The target was small ribosomal subunit protein bS20 from an unclassified Bdellovibrionales bacterium.

Target sequence: MARHKSSVKRAKQTLVKTERNKVKKSLTRNIVKKVRAEISAGSIDKAKELLPMAQSLLAKAAKSSAISKVTASRIVSRLAKHLAK

Starting nanobody binder, numbered sequentially along the chain: EVQLVESGGGLVQPGGSLRLSCAASGRSFSEYIVGWFRQAPGQEREFVALILAKFDVTDYSDSAKGRFTISRDNAKNTVYLQMNSLKPEDTGVYFCAAKRFLDDPYAYWGQGTQVTVSS

Modelled complex:
């Protein structure tokens, strides 16, 4: 009958954490896509301005295991290489 | 340091459309991440959409994707949520919120605007 408050609190915290990870993963994907789109459109200055945020999000996604560290490093390297031209 | 005011809520039939506005004052919203959230009675506040206003980068919840569009107007310092194909389950109070950095909680909240989808 009586509910254990610690198990209800833990379930609620797990749901919040899961939703945060979904948002971070989706947003990371969208920011990388935006950097690529700006490069394709010739908007190199805008792409360069956005790259640090993409790098930060990729690092955080790798830390939370949303993507592998190798994948995150590869994406960052490729984006930076395109913008160094 | 930024203040937000929502508008555009109302009563609409299922399948209808509404456009919500979130007007910012005090600071340019281009320095902020702006989100829309909603809350039905007895429910927790639910993420709907966000925009990185400086870069026009957007993201959506699963329930909003394909039906809702978040956008910005820099000249009016305003963020919009265009809601199409509305369903009764979209009913709730819609809040806009802002934060400076991705890892921050949303620190600035509007008062909310009621959206009711009913026959």

All structures and outcomes below were computed, and none was tested experimentally.

The first design, F55R/D59H/L102M, had much weaker predicted binding than the starting nanobody, the initial baseline. The binder's Phe55 had packed against target Glu49 and Leu50, its Asp59 had hydrogen-bonded to target Ser26, Asn30 and the Leu27 backbone, and its Leu102 had rested on target Leu27, Met53 and Leu57. With all three changed, no reliable complex emerged, and the responsible mutation could not be singled out.

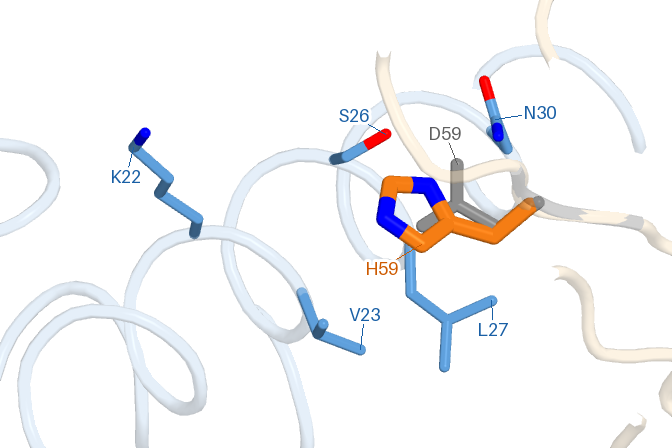
D59H overlaid on the baseline pose near target Ser26, Leu27 and Asn30, with the old side chain gray, the new one orange and target residues blue. The close-ups each come from a single predicted structure, whose polar contacts are dashed; some don't hold up in repeat predictions, and the text doesn't count them.

L50M/F55H/L102V weakened predicted binding. In the binder, Met50 packed against target Leu27, which the original leucine had only grazed, while His55 and Val102 kept their predecessors' partners. However, the pose shifted and binder Val57 lost its packing on target Ile31. The more polar histidine and shorter valine may have covered the hydrophobic surface less well.

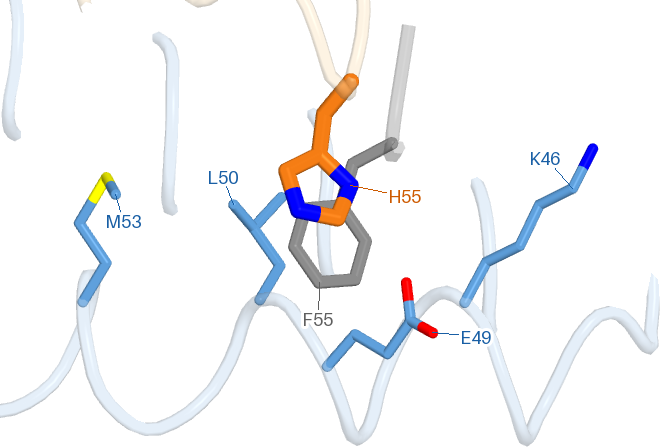
F55H beside target Lys46, Glu49, Leu50 and Met53.

Predicted binding fell sharply with L50D/F55L/L102I, and no dependable pose was found. The design put a charge at binder position 50, next to the nonpolar target Leu27, removed the aromatic ring from position 55 and changed the branching at position 102. Burying an aspartate is costly, although its effect was not isolated.

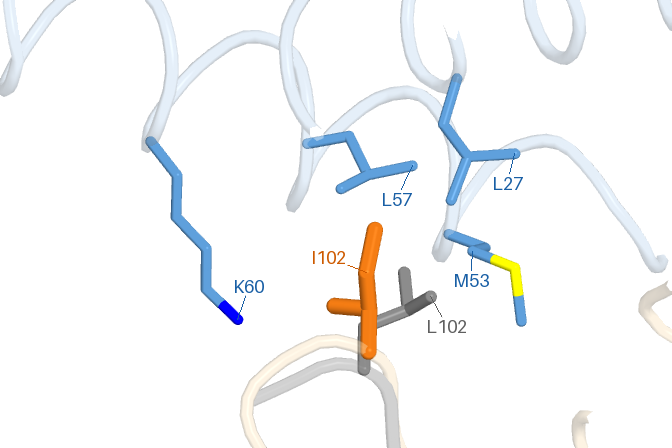
L102I overlaid on the baseline pose near target Leu27, Met53 and Leu57.

K54F/D104S/A107D also gave much weaker predicted binding, without a credible complex. Of the residues replaced, only Lys54 in CDR2 had made a steady contact, a salt bridge to target Glu49. Phenylalanine cannot form that pair, though the two CDR3 mutations may also have disturbed their loop.

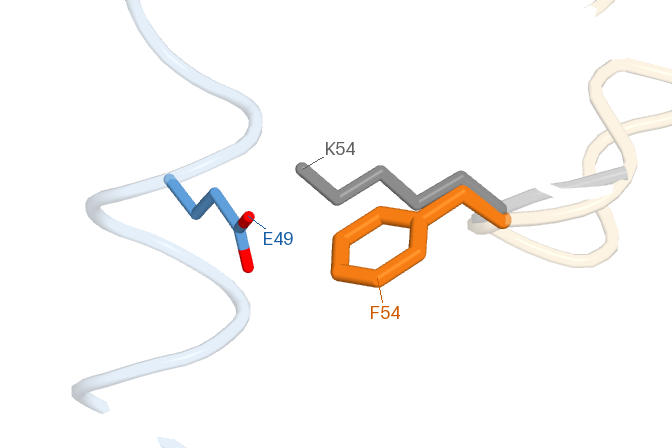
K54F overlaid on the baseline pose beside target Glu49.

For K54N/F55H/D103Q, predicted binding was weaker than the baseline. The binder's neutral Asn54 and Gln103 gave up the salt bridges to target Glu49 and Lys60, respectively, while His55 still packed on target Glu49 and Leu50. In the shifted pose, binder Lys99 paired with target Glu19, which apparently did not compensate.

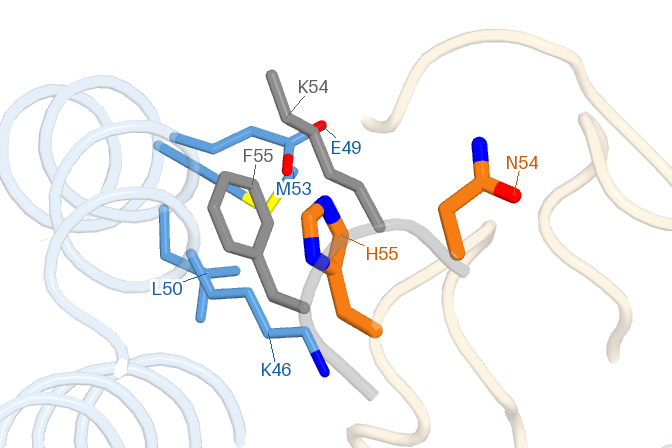
F55H and K54N with target Lys46, Glu49, Leu50 and Met53.

L52E/K54I/D103T was predicted to bind far more weakly and could not be placed with confidence. It removed the same salt bridges and put a carboxylate where binder Leu52 had packed against target Ile31 and Met53. Those nonpolar side chains offer nothing to balance a charge, which plausibly added to the loss.

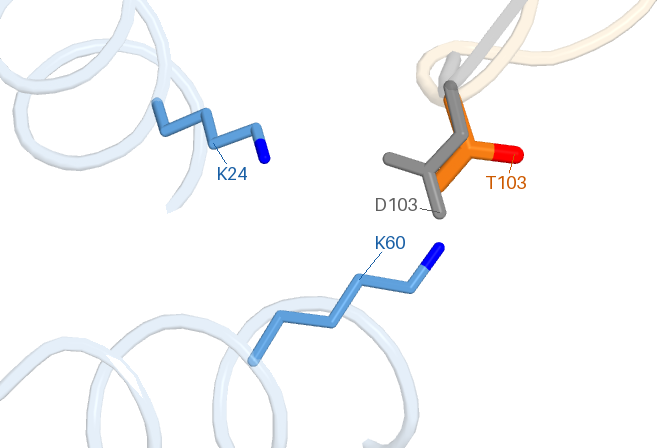
D103T overlaid on the baseline pose near target Lys24 and Lys60.

F29V/L102Y/P105D strengthened predicted binding and became the baseline. Binder positions 29 and 105 made no steady contact before or after. Tyr102 left the leucine's hydrophobic site, packed on target Ser56 and made a backbone hydrogen bond with target Lys60. As the pose shifted, binder Phe101 settled onto target Ile31 and Met53, and binder Phe55 also reached Met53. This aromatic packing may have outweighed the loss of the salt bridge between binder Asp103 and target Lys60, but no single mutation could be credited.

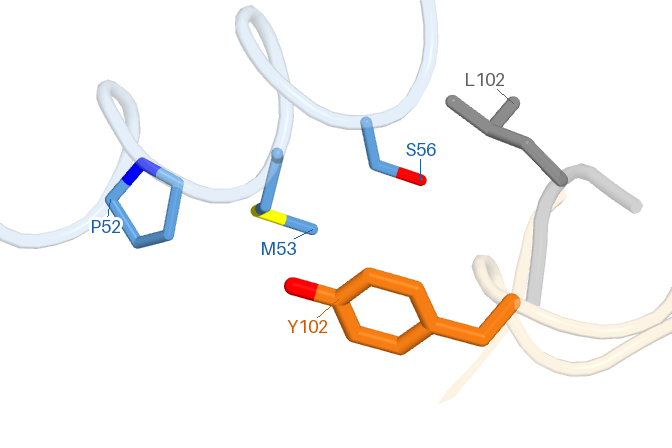
L102Y near target Pro52, Met53 and Ser56, with the old binder overlaid on the new pose.

Adding S28T/D59S/D104Q made predicted binding stronger again, and these mutations were carried forward too. Binder Ser59 kept the aspartate's hydrogen bond to target Ser26, exchanged a bond to the target's Leu27 backbone for one to its Val23 backbone, and packed on Leu27. A small, neutral hydroxyl may suit this partly nonpolar site better than a carboxylate. Elsewhere in the binder, Lys54 gained packing on target Glu49, Tyr102 loosened from target Ser56, and Thr28 made no steady contact. Gln104 gave up the salt bridge that Asp104 had formed with target Lys60 in the previous baseline.

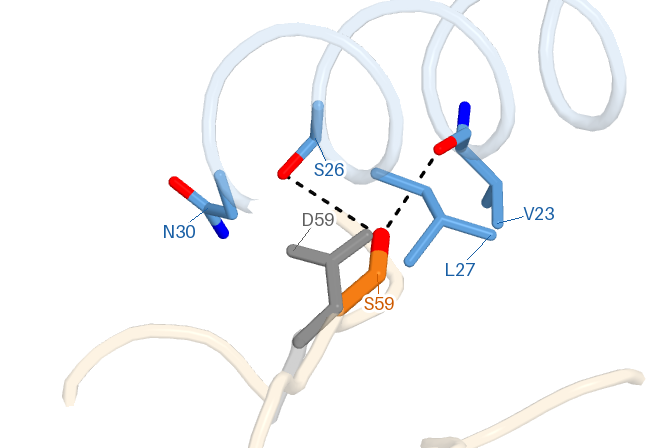
D59S among target Val23, Ser26, Leu27 and Asn30.

Against this baseline, I33T/S59D/Y102L showed much weaker predicted binding. Restoring binder Asp59 kept the bond to target Ser26 but lost the contacts with target Val23 and Leu27. Binder Leu102 touched target Ser56 and Lys60 instead of returning to its original hydrophobic site, and position 33 made no steady contact as either residue. The pose moved, separating binder Lys54 from target Glu49.

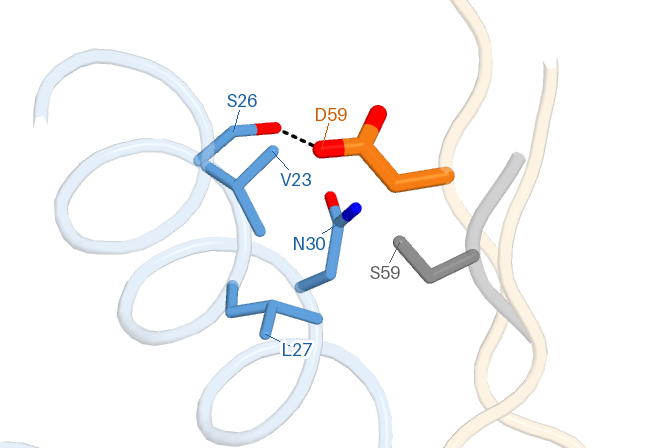
S59D with target Val23, Ser26, Leu27 and Asn30.

A53P/S59D/Y102L likewise reduced predicted binding greatly. In the binder, Pro53 only brushed target Met53, Asp59 hydrogen-bonded to target Ser26 and Asn30, and Leu102 made a backbone bond with target Lys60. Despite some new packing, the pose shifted and the salt bridge from binder Lys54 to target Glu49 broke again. The repeated result implicated the shared reversions at positions 59 and 102 without distinguishing between them.

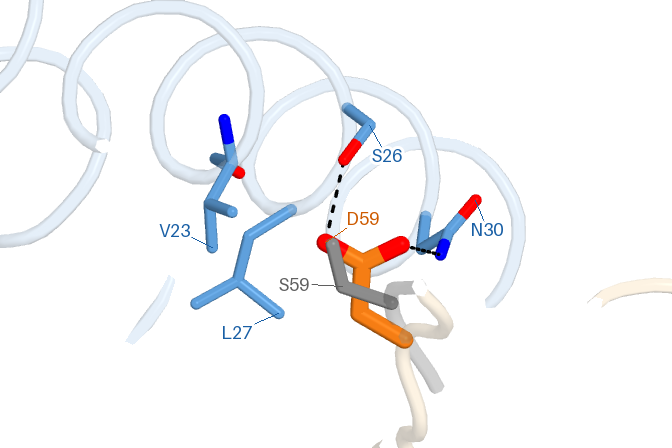
S59D in the A53P-containing design, near target Val23, Ser26, Leu27 and Asn30.

With L50Q/L52H/F55L, predicted binding was far weaker and the pose was unresolved. The binder's Leu50 had packed on target Leu27, its Leu52 had lightly touched target Ile31, Leu50 and Met53, and its Phe55 had covered target Glu49, Leu50 and Met53. Two polar substitutions and the loss of the ring probably left CDR2 poorly matched to this largely hydrophobic surface.

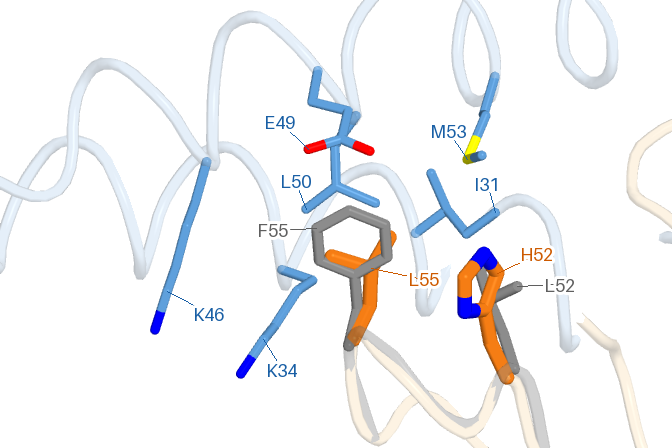
F55L and L52H overlaid on the baseline pose near target Ile31, Glu49, Leu50 and Met53.

T58D/F101S/Y102H produced a large drop in predicted binding. Binder Asp58 preserved the backbone hydrogen bond with target Asn30, and His102, like the tyrosine, made only glancing contact. The clearest change was at binder position 101, where phenylalanine had spanned target Ile31, Met53 and Leu57. In the shifted pose, serine retained only Met53 of these, and its new backbone bond with target Lys60 seemed a poor substitute for the ring.

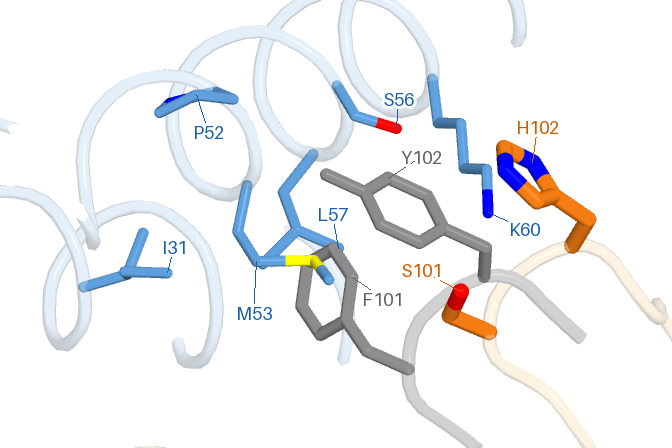
F101S and Y102H near target Ile31, Met53, Leu57 and Lys60.

Predicted binding was much weaker for L50Y/K54R/V57I. Binder Arg54 kept the salt bridge to target Glu49 but not the packing, and Ile57 retained the valine's contacts with target Asn30, Ile31 and Lys34. Binder Tyr50 packed on target Val23 and Leu27 and hydrogen-bonded to Ser26, Asn30 and the Leu27 backbone. Meanwhile the pose shifted and binder Ser59 lost its hold on target Val23 and Leu27. The bulky tyrosine may have displaced it, but the contacts did not explain the size of the loss.

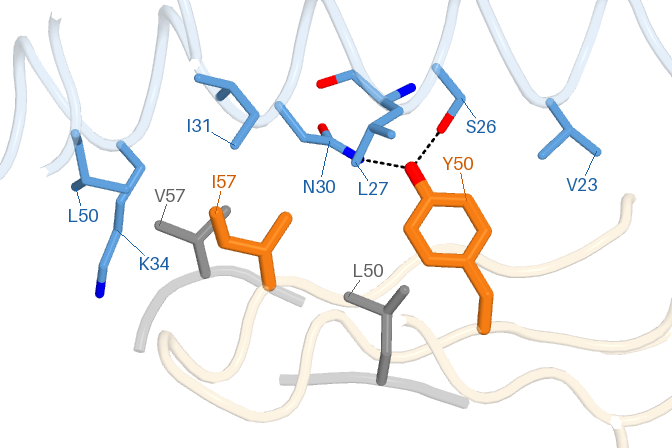
V57I and L50Y near target Val23, Ser26, Leu27, Asn30, Ile31 and Lys34.

T58Q/S59R/F101D weakened predicted binding severely, leaving no trustworthy pose. Binder Thr58 had bonded with target Asn30 through the backbone, which glutamine could in principle also do. The likelier problems were a long arginine in the small Ser59 site and a charged aspartate where binder Phe101 had lain on target Ile31, Met53 and Leu57.

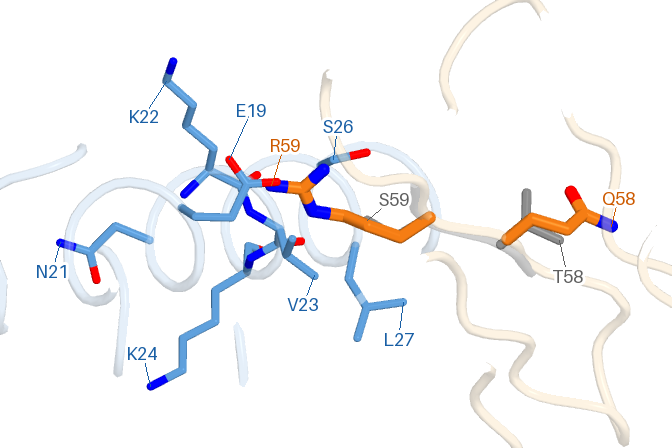
S59R and T58Q overlaid on the baseline pose near target Lys22, Val23, Ser26 and Leu27.

K54R/V57T/F101Y was also far weaker in predicted binding, with no well-defined complex. Although conservative, the mutations introduced hydroxyl groups at binder positions 57 and 101, both of which had packed on target Ile31, and enlarged the charged group facing target Glu49. Hydroxyls buried without partners could account for the loss, but this remained an inference.

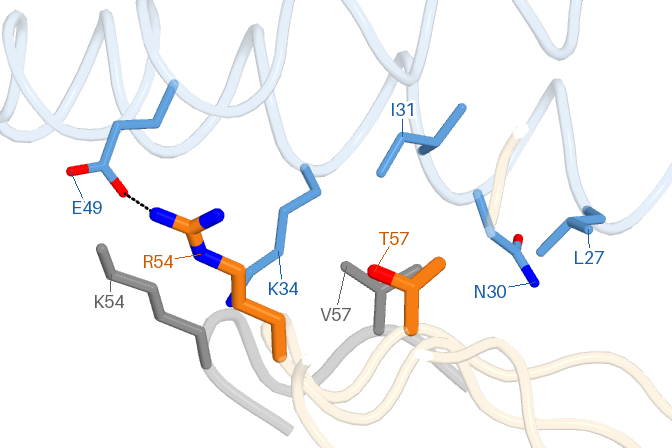
V57T and K54R with target Asn30, Ile31, Lys34 and Glu49.

L52T/F55E/V57I gave much weaker predicted binding and no reliable placement. Threonine made binder position 52 smaller and more polar, while isoleucine added bulk where binder Val57 had fitted against target Asn30, Ile31 and Lys34. Glutamate replaced the Phe55 ring with a negative charge beside target Glu49, plausibly adding repulsion to lost packing.

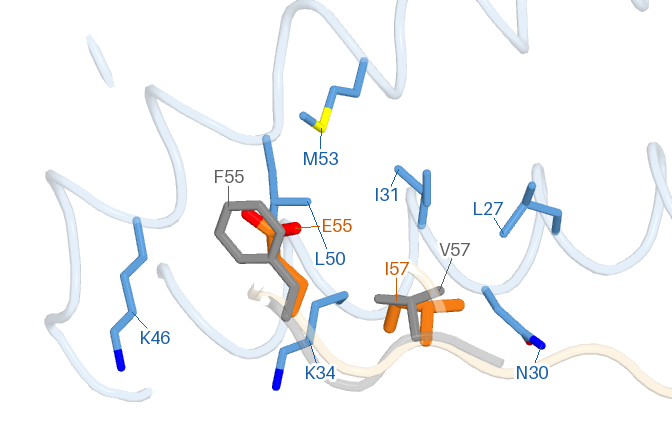
F55E and V57I overlaid on the baseline pose near target Ile31, Lys34, Leu50 and Met53.

The best design overall was S28T/F29V/D59S/L102Y/D104Q/P105D, which had a confidently modelled interface and far stronger predicted binding than the starting nanobody.

Final sequence: EVQLVESGGGLVQPGGSLRLSCAASGRTVSEYIVGWFRQAPGQEREFVALILAKFDVTSYSDSAKGRFTISRDNAKNTVYLQMNSLKPEDTGVYFCAAKRFYDQDYAYWGQGTQVTVSS

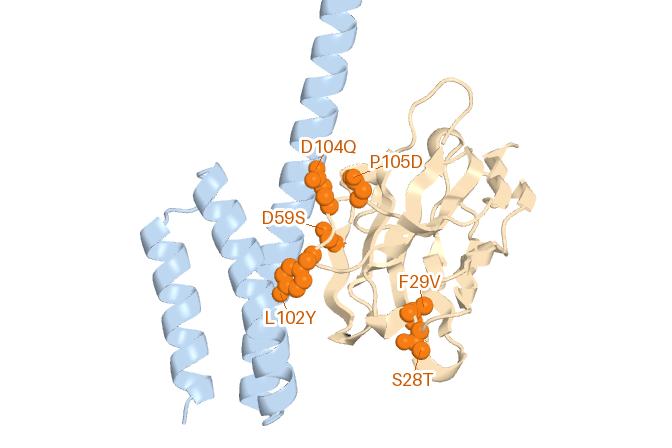
The whole final complex, with the target pale blue, the binder pale orange and side chains that differ from the start shown as orange spheres.

The predictions favored a binder that covered the hydrophobic helical surface formed by target Leu27, Ile31, Leu50, Met53 and Leu57. Phenylalanines at binder positions 55 and 101 supplied much of this packing, supported by compact aliphatic residues, Leu50 and Val57. Around them, the preferred binder had Lys54 paired with target Glu49, a backbone bond from position 58 to target Asn30, and a small, neutral Ser59 bonded to target Ser26 and the Val23 backbone. In the framework, Phe47 packed on target Val23 and Asp62 paired with target Lys22. Tyrosine at binder position 102 accompanied the favored pose despite little direct contact, and salt bridges to target Lys60 were dispensable.

The predictions disfavored polar or charged residues at binder positions 50, 52, 55, 57 and 101, bulky or charged residues at 59, and every replacement tried for Lys54 or the two phenylalanines, even conservative ones. Because mutations were always made in groups, these preferences rested on recurring patterns rather than isolated effects.